# Side-chain replacements in a minibinder for a Microbacterium TIM barrel protein

Target, a TIM barrel protein from Microbacterium (possibly one domain of it): MRLVDDVGSAHLGICLDPANVVARLEDPRACVEAAASATRNVHVKDFAFSRRDGWVGFTYAGAPMGTGLHDYVHLRATVRPVERGIDEIVEHWLPWQGDAETTIRTERDWTRTTLEYLRRTP

Starting minibinder, 70 residues: RRLITLDELRARVEASLGGRYGISLEEYLRTHPMFVVFRGDRAIIAEPADPDDPSEVWSDVYTIDEYLAQ

The two are predicted to dock like this:
Amino acid sequence: MRLVDDVGSAHLGICLDPANVVARLEDPRACVEAAASATRNVHVKDFAFSRRDGWVGFTYAGAPMGTGLHDYVHLRATVRPVERGIDEIVEHWLPWQGDAETTIRTERDWTRTTLEYLRRTP
Amino acid sequence: RRLITLDELRARVEASLGGRYGISLEEYLRTHPMFVVFRGDRAIIAEPADPDDPSEVWSDVYTIDEYLAQ
């Protein structure tokens, strides 16, 4: 999981993945701003907290793009991956759906949602 | 869709990145049913031809509208 990779040479870049910033309880918007100039690719996913059954705790997991807490609009405005020719790599944190067939179908559904989201995001 | 080698897919992605790619495509495709990269207004989409051996993938380049129309 890489929020900001080490940059030790001109041939190395940063894989920007704000889901991991939130997992570390860090500020993802600040990390995006700090990493923007060194970013070589971006991992695209959304994520959310949800309440656990049984009254206590929460789950932090992937969510369909646009339904979670990721400010991807800010990321795109800051990093400008389309203009800079930076690849946006879809890497969902897809929860297990109970069986392989359903999980695969859900990955395809989330991918369609993500591509539609990317199409409408300036 | 074309059947291409994993090495050919990797070359398309890594050349675009100017070098290193942060994930192992082989490892990723052994555990995921598809690999999707959005580049400009297009998506490179790849699916392993054999879920147990990702040495070859079915791949194409789509505009988002082309993909969503399927």

The site has two parts. One is a target strand, E88 to V90, flanked by loop residues D87 and E91. Binder strand 2 pairs with it through backbone hydrogen bonds from V36 and F38. The other is a helical surface running from target I104 to R119, which mixes hydrophobic and charged side chains and meets the binder's P33/M34 loop, strand 3 and helix 3.

All structures and binding effects here are computed, and confirming them would take experiments. Each variant is built on and compared with the working design, meaning the best sequence so far. Replacements are always in the binder.

## Y28→H + E47→K

Y28, in binder helix 2, packs against target E91, while E47, in strand 3, forms a salt bridge with target R108. Once both replacements are in the sequence, predicted affinity is lower.

H28 stays against E91 and hydrogen-bonds to it, and binder H32 gains a hydrogen bond to the backbone of target H92. K47 has no lasting contact. The lost salt bridge is a plausible cause, though this pair cannot separate the two effects.

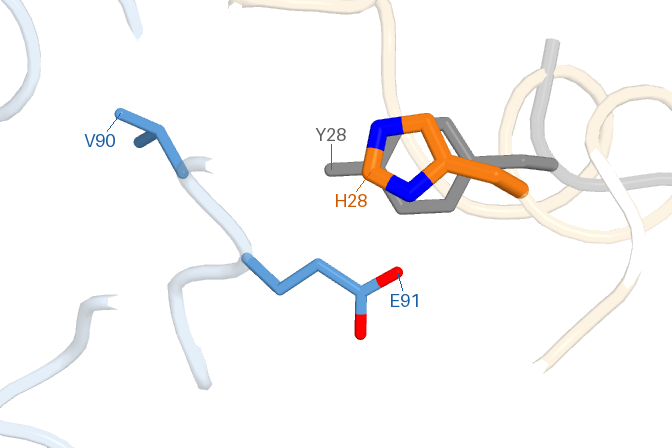
Y28→H near target V90 and E91, with the old side chain in gray, the new one in orange and target residues in blue. In every panel, a dashed line is a polar contact in that particular model; only those that persist from model to model count as bonds in the text.

## V36→L

V36, in strand 2, pairs its backbone with target V90 and packs against that residue. Incorporating leucine is predicted to reduce affinity.

L36 keeps the pairing and reaches target L115, and binder Y67 picks up target T111, but binder S16 loses its hydrogen bond to target D87. Valine's branching at the beta carbon suits strands, and the longer leucine may shift the fit despite touching more.

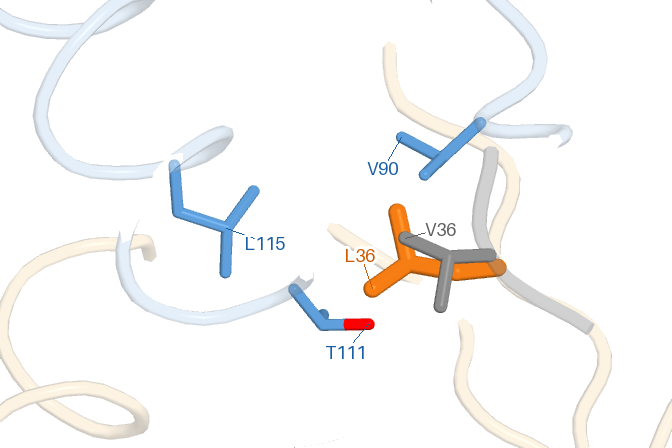
V36→L with target V90, T111 and L115.

## M34→L

Loop residue M34 lies across target E107, R108 and T111. For leucine here, the computed call on binding is unfavorable.

L34 retains R108 and T111 but loses E107. Methionine's long, flexible chain probably follows this helical surface better than a shorter, branched one.

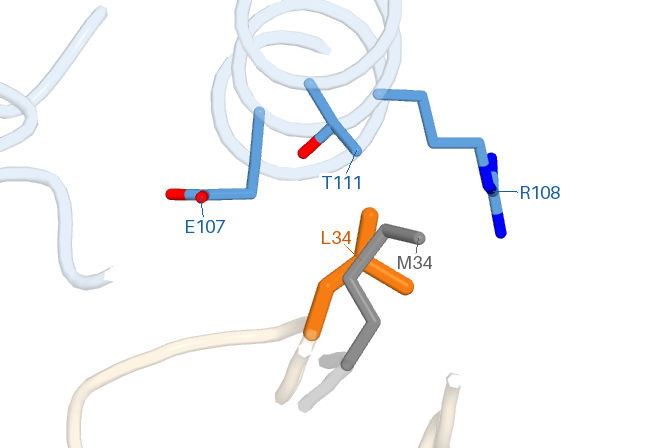
M34→L with target E107, R108 and T111.

## Y28→M

The tyrosine at 28 rests against target E91. Applied to the working design, methionine is predicted to be roughly binding-neutral.

M28 only grazes target I89, V90 and E91, while binder R39 gains packing against target D87. Either the ring contributes little, or that gain offsets its loss. The working design keeps Y28.

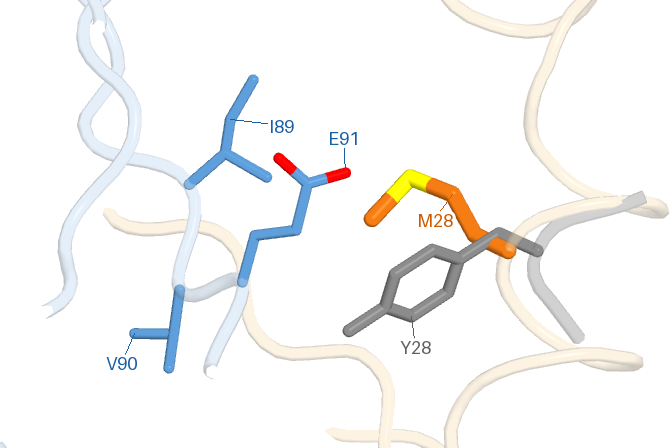
Y28→M with target I89, V90 and E91.

## S16→T + M34→Q

Loop residue S16 hydrogen-bonds to target D87, and M34 covers target E107, R108 and T111. With threonine and glutamine in place, expected affinity is much lower.

The model finds no reliable binding arrangement, so there are no new contacts to interpret. Glutamine puts a polar amide where methionine supplies greasy packing, but the added branch at 16 could also be responsible.

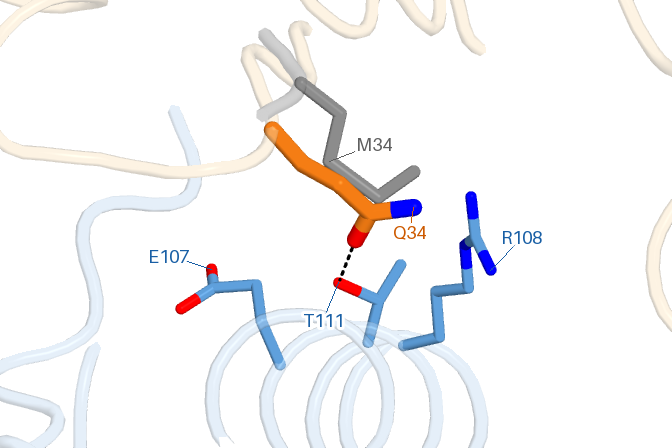
M34→Q with target E107, R108 and T111.

## E47→K

Here the E47 salt bridge to target R108 is the only thing altered. Incorporating lysine lowers modelled affinity.

K47 puts a positive charge close to the positive R108, likely trading attraction for repulsion. This replacement alone could therefore account for the earlier result with Y28→H, whose own effect remains open.

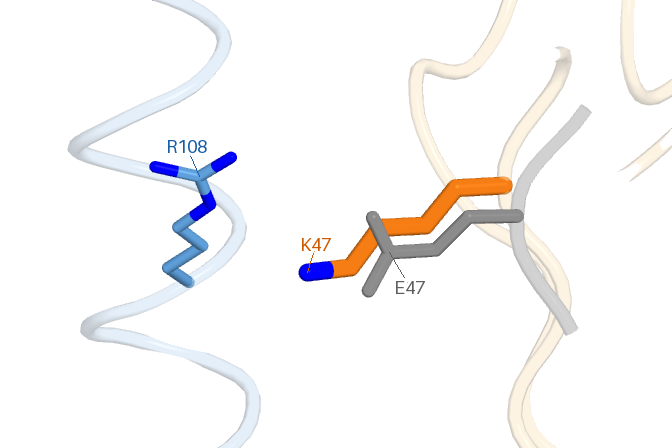
E47→K with target R108.

## M34→R + R39→M

M34 packs along target E107, R108 and T111, and R39, in strand 2, makes a salt bridge with target D87. Evaluated together, the replacements are predicted to be unfavorable for binding.

The binder adopts a different pose. R34 forms a salt bridge with E107 and touches target I104, while M39 packs against target I89. The new ion pair apparently fails to repay what is given up, but the shift makes it hard to blame either position.

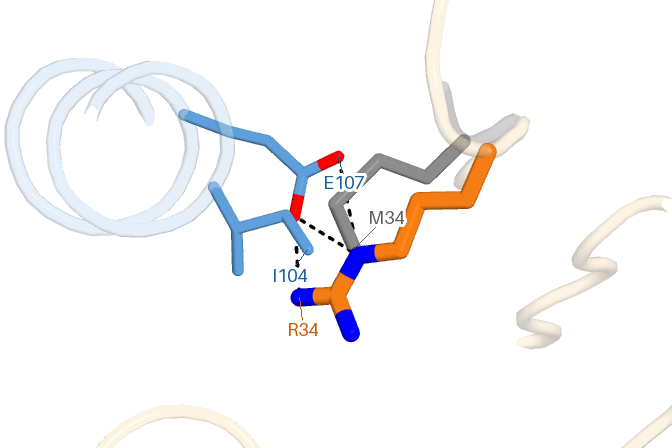
M34→R with target I104 and E107, the old binder laid onto the new pose.

## E47→L + L68→I

E47 pairs with target R108. L68, in helix 3, packs against target R112 and E116 and has a backbone hydrogen bond to R112. Applied to the working design, these replacements strongly disfavor binding in the prediction.

No dependable pose emerges. Leucine cannot form the salt bridge, and beta-branched isoleucine suits a helix less well than leucine does. Either or both could matter.

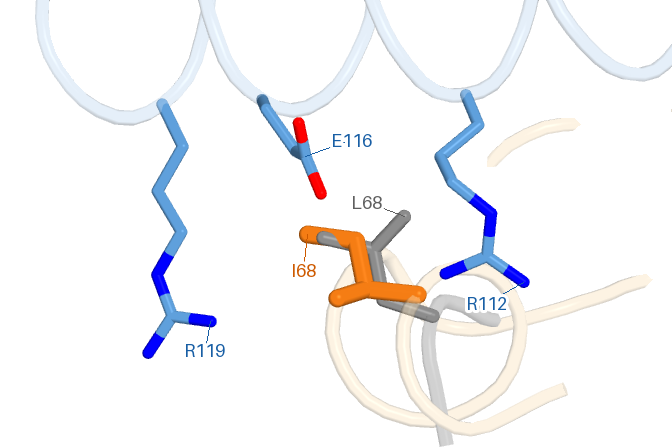
L68→I with target R112, E116 and R119.

## L17→V + V37→L

Loop residue L17 packs against target D87, and V37, in strand 2, touches both D87 and I89. Once both replacements are in, predicted affinity is higher, and this variant becomes the working design.

V17 merely brushes target R40 and D87. L37 keeps the same partners as valine, and binder I64 gains contact with target L118. Leucine may fill the space over D87 and I89 better, perhaps helped by the smaller residue at 17, but neither can be credited alone.

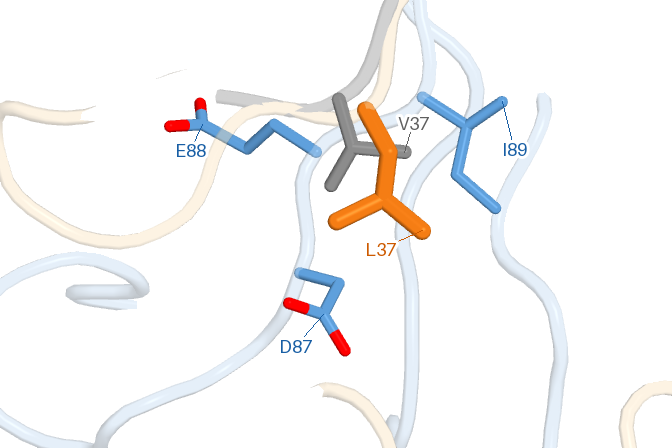
V37→L with target D87, E88 and I89.

## A43→V

A43, in strand 3, has no persistent contact with the target. Incorporating valine is predicted to reduce affinity sharply.

V43 reaches target L115, while binder I64 loses L118. The extra bulk probably crowds the place where helix 3 meets the target. A residue that touches nothing may still need to be small.

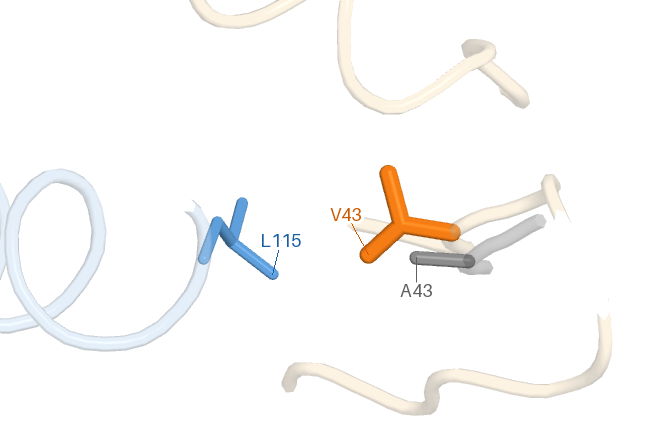
A43→V with target L115.

## L37→Y + Q70→L

L37 packs against target D87 and I89, and the terminal Q70 makes only glancing contact with target R112. The computed verdict on this pair is unfavorable for binding.

Y37 keeps both partners and adds a hydrogen bond to D87, binder F38 gains target L115, and L70 makes no stable contact. The contacts don't explain the decline. The ring may be too bulky, or the change at 70 may carry a cost.

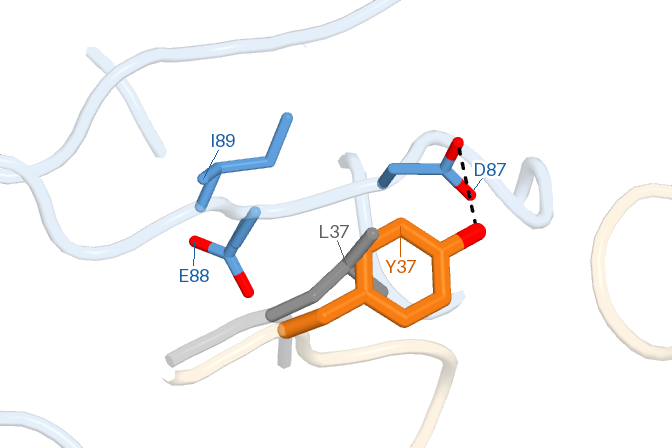
L37→Y with target D87, E88 and I89.

## I64→T + L68→F

Both positions are in helix 3, with I64 against target L115, L118 and R119, and L68 against R112 and E116. Applied together, the replacements heavily disfavor modelled binding.

The complex cannot be placed with confidence. Threonine brings a hydroxyl to a hydrophobic patch and phenylalanine adds a rigid ring nearby, so both are suspects.

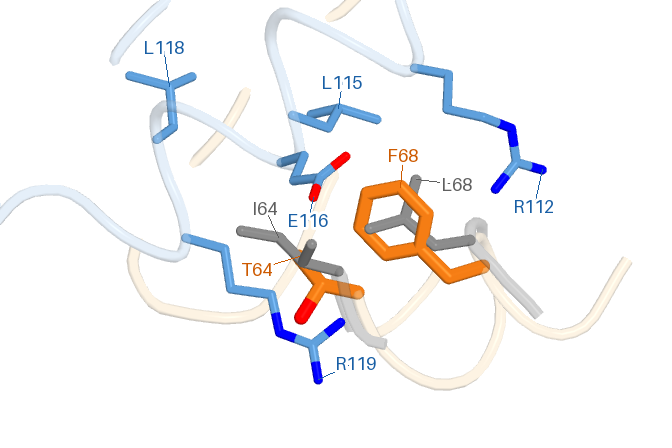
I64→T + L68→F with target R112, L115, E116, L118 and R119.

## L37→I

L37 sits over target D87 and I89. With its isomer isoleucine in the sequence, expected affinity is lower.

I37 touches the same residues, so the difference presumably lies in shape. Isoleucine branches next to the backbone, like the original valine, whereas leucine branches farther out. This supports, without proving, a role for V37→L in the earlier gain.

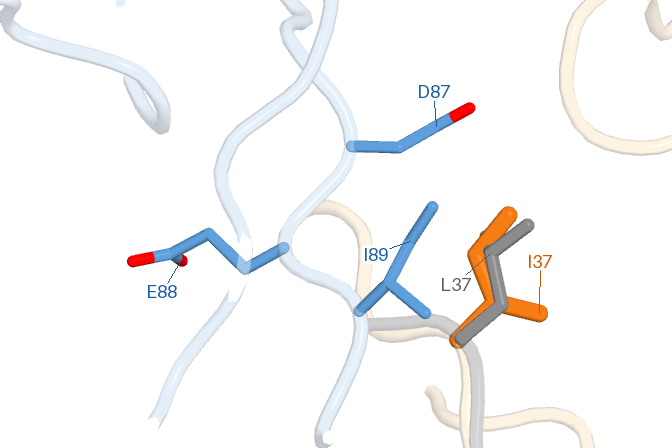
L37→I with target D87, E88 and I89.

## Y21→L + L68→K

Loop residue Y21 has no consistent target contact in this working design, while L68 packs against target R112 and E116. Incorporating the pair causes a large predicted drop in affinity.

The model settles on no trustworthy pose. Lysine could in principle pair with E116, but it also brings positive charge near target R112 and R119. That makes it a plausible culprit, although Y21→L cannot be excluded.

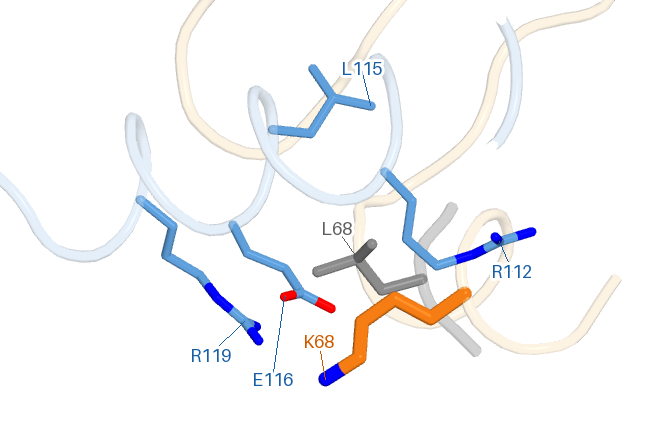
L68→K with target R112, L115, E116 and R119.

## L68→F

This time L68, with its packing on target R112 and E116 and its backbone hydrogen bond, is replaced alone. The computed call on binding is strongly unfavorable.

F68 packs against R112 and L115 but loses E116 and the hydrogen bond. Elsewhere, binder M34 loses target E107 and I64 loses target L118, although V17 gains a backbone hydrogen bond to target D87. The ring seems to unsettle the fit along the target helix. It could also explain the result with I64→T, leaving threonine's effect unknown.

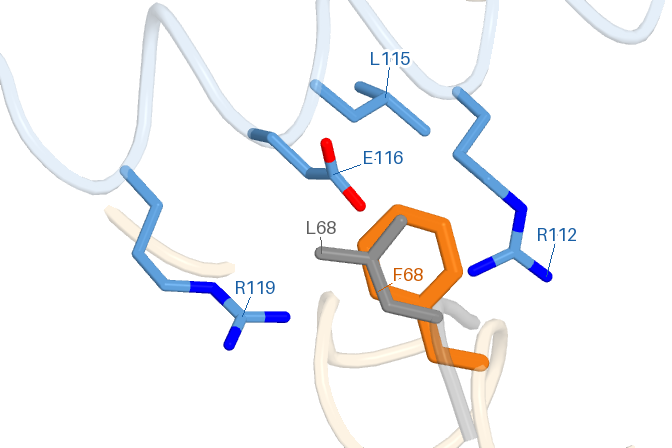
L68→F with target R112, L115, E116 and R119.

## D65→E

D65, in helix 3, forms a salt bridge with target R119. Applied to the working design, glutamate is predicted to disfavor binding.

E65 keeps the bridge and adds packing against R119, so the contacts offer no clear explanation. The longer side chain may simply pay more to be held in place.

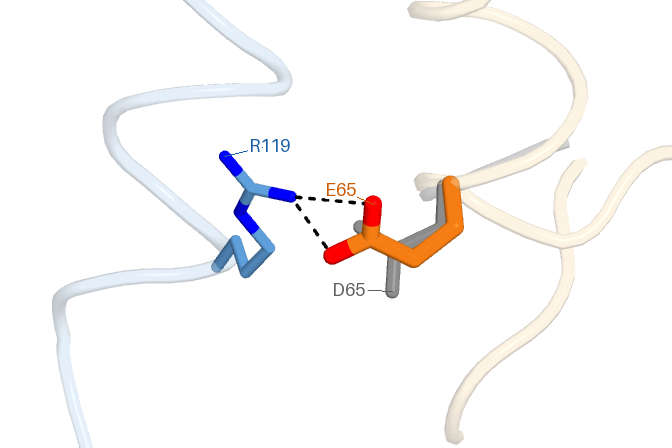
D65→E with target R119.

## F38→V

F38, in strand 2, pairs its backbone with target E88 and packs against it. Once valine is in the sequence, predicted affinity is higher, and this variant becomes the working design.

V38 preserves both interactions and contacts target L118, which binder I64 gives up. Binder V36 gains target T111, and L68 gains target L115. A compact, strand-favoring residue probably lets the neighboring side chains settle more closely onto the target helix.

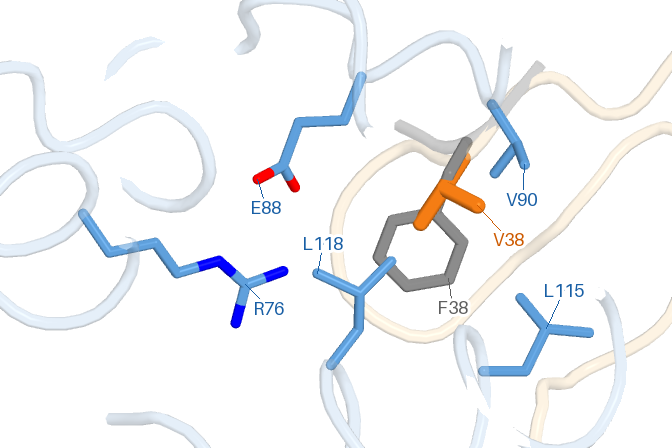
F38→V with target R76, E88, V90, L115 and L118.

## Y21→S

In the current working design, Y21 packs against target I89. Incorporating serine leaves modelled affinity about the same.

S21 makes no lasting contact, and binder V36 loses target T111. Neither contact seems decisive, and the working design keeps Y21.

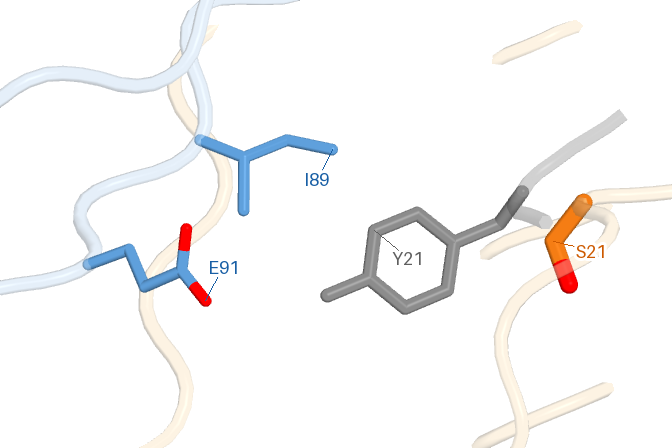
Y21→S with target I89 and E91.

## The best design and what this target wants

The best design carries L17→V + V37→L + F38→V. It is predicted to bind far better than the starting minibinder, with a confidently modelled interface.

Final sequence: RRLITLDELRARVEASVGGRYGISLEEYLRTHPMFVLVRGDRAIIAEPADPDDPSEVWSDVYTIDEYLAQ

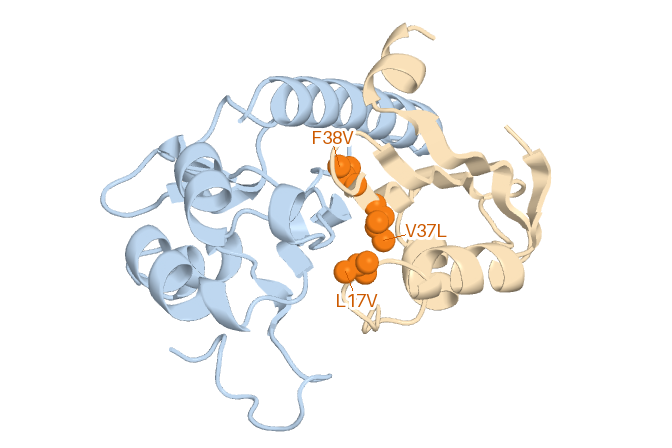
The whole final complex, with the target in pale blue, the binder in pale orange and side chains that differ from the start as orange spheres.

The predictions favor a binder strand paired with target E88 and V90, with compact valines at binder positions 36 and 38. Between them, leucine at 37 is the preferred cover for target D87 and I89, in designs that also carry V17.

Along the target helix, they favor flexible M34 over E107, R108 and T111, and leucine at 68 against R112, L115 and E116. Binder P33, I64 and Y67 complete the hydrophobic packing, though none is varied alone. The target's arginines are best met by acids, with E47 facing R108 and the short D65 facing R119. Binder positions 21 and 28 look more forgiving, tolerating serine and methionine respectively.

The predictions argue against positive charge at 47 and against extra bulk at 36, 43 and 68, especially valine at 43 or phenylalanine at 68. Several variants add a contact yet lose predicted affinity, so judge a side chain by how well it lets the rest of the interface fit.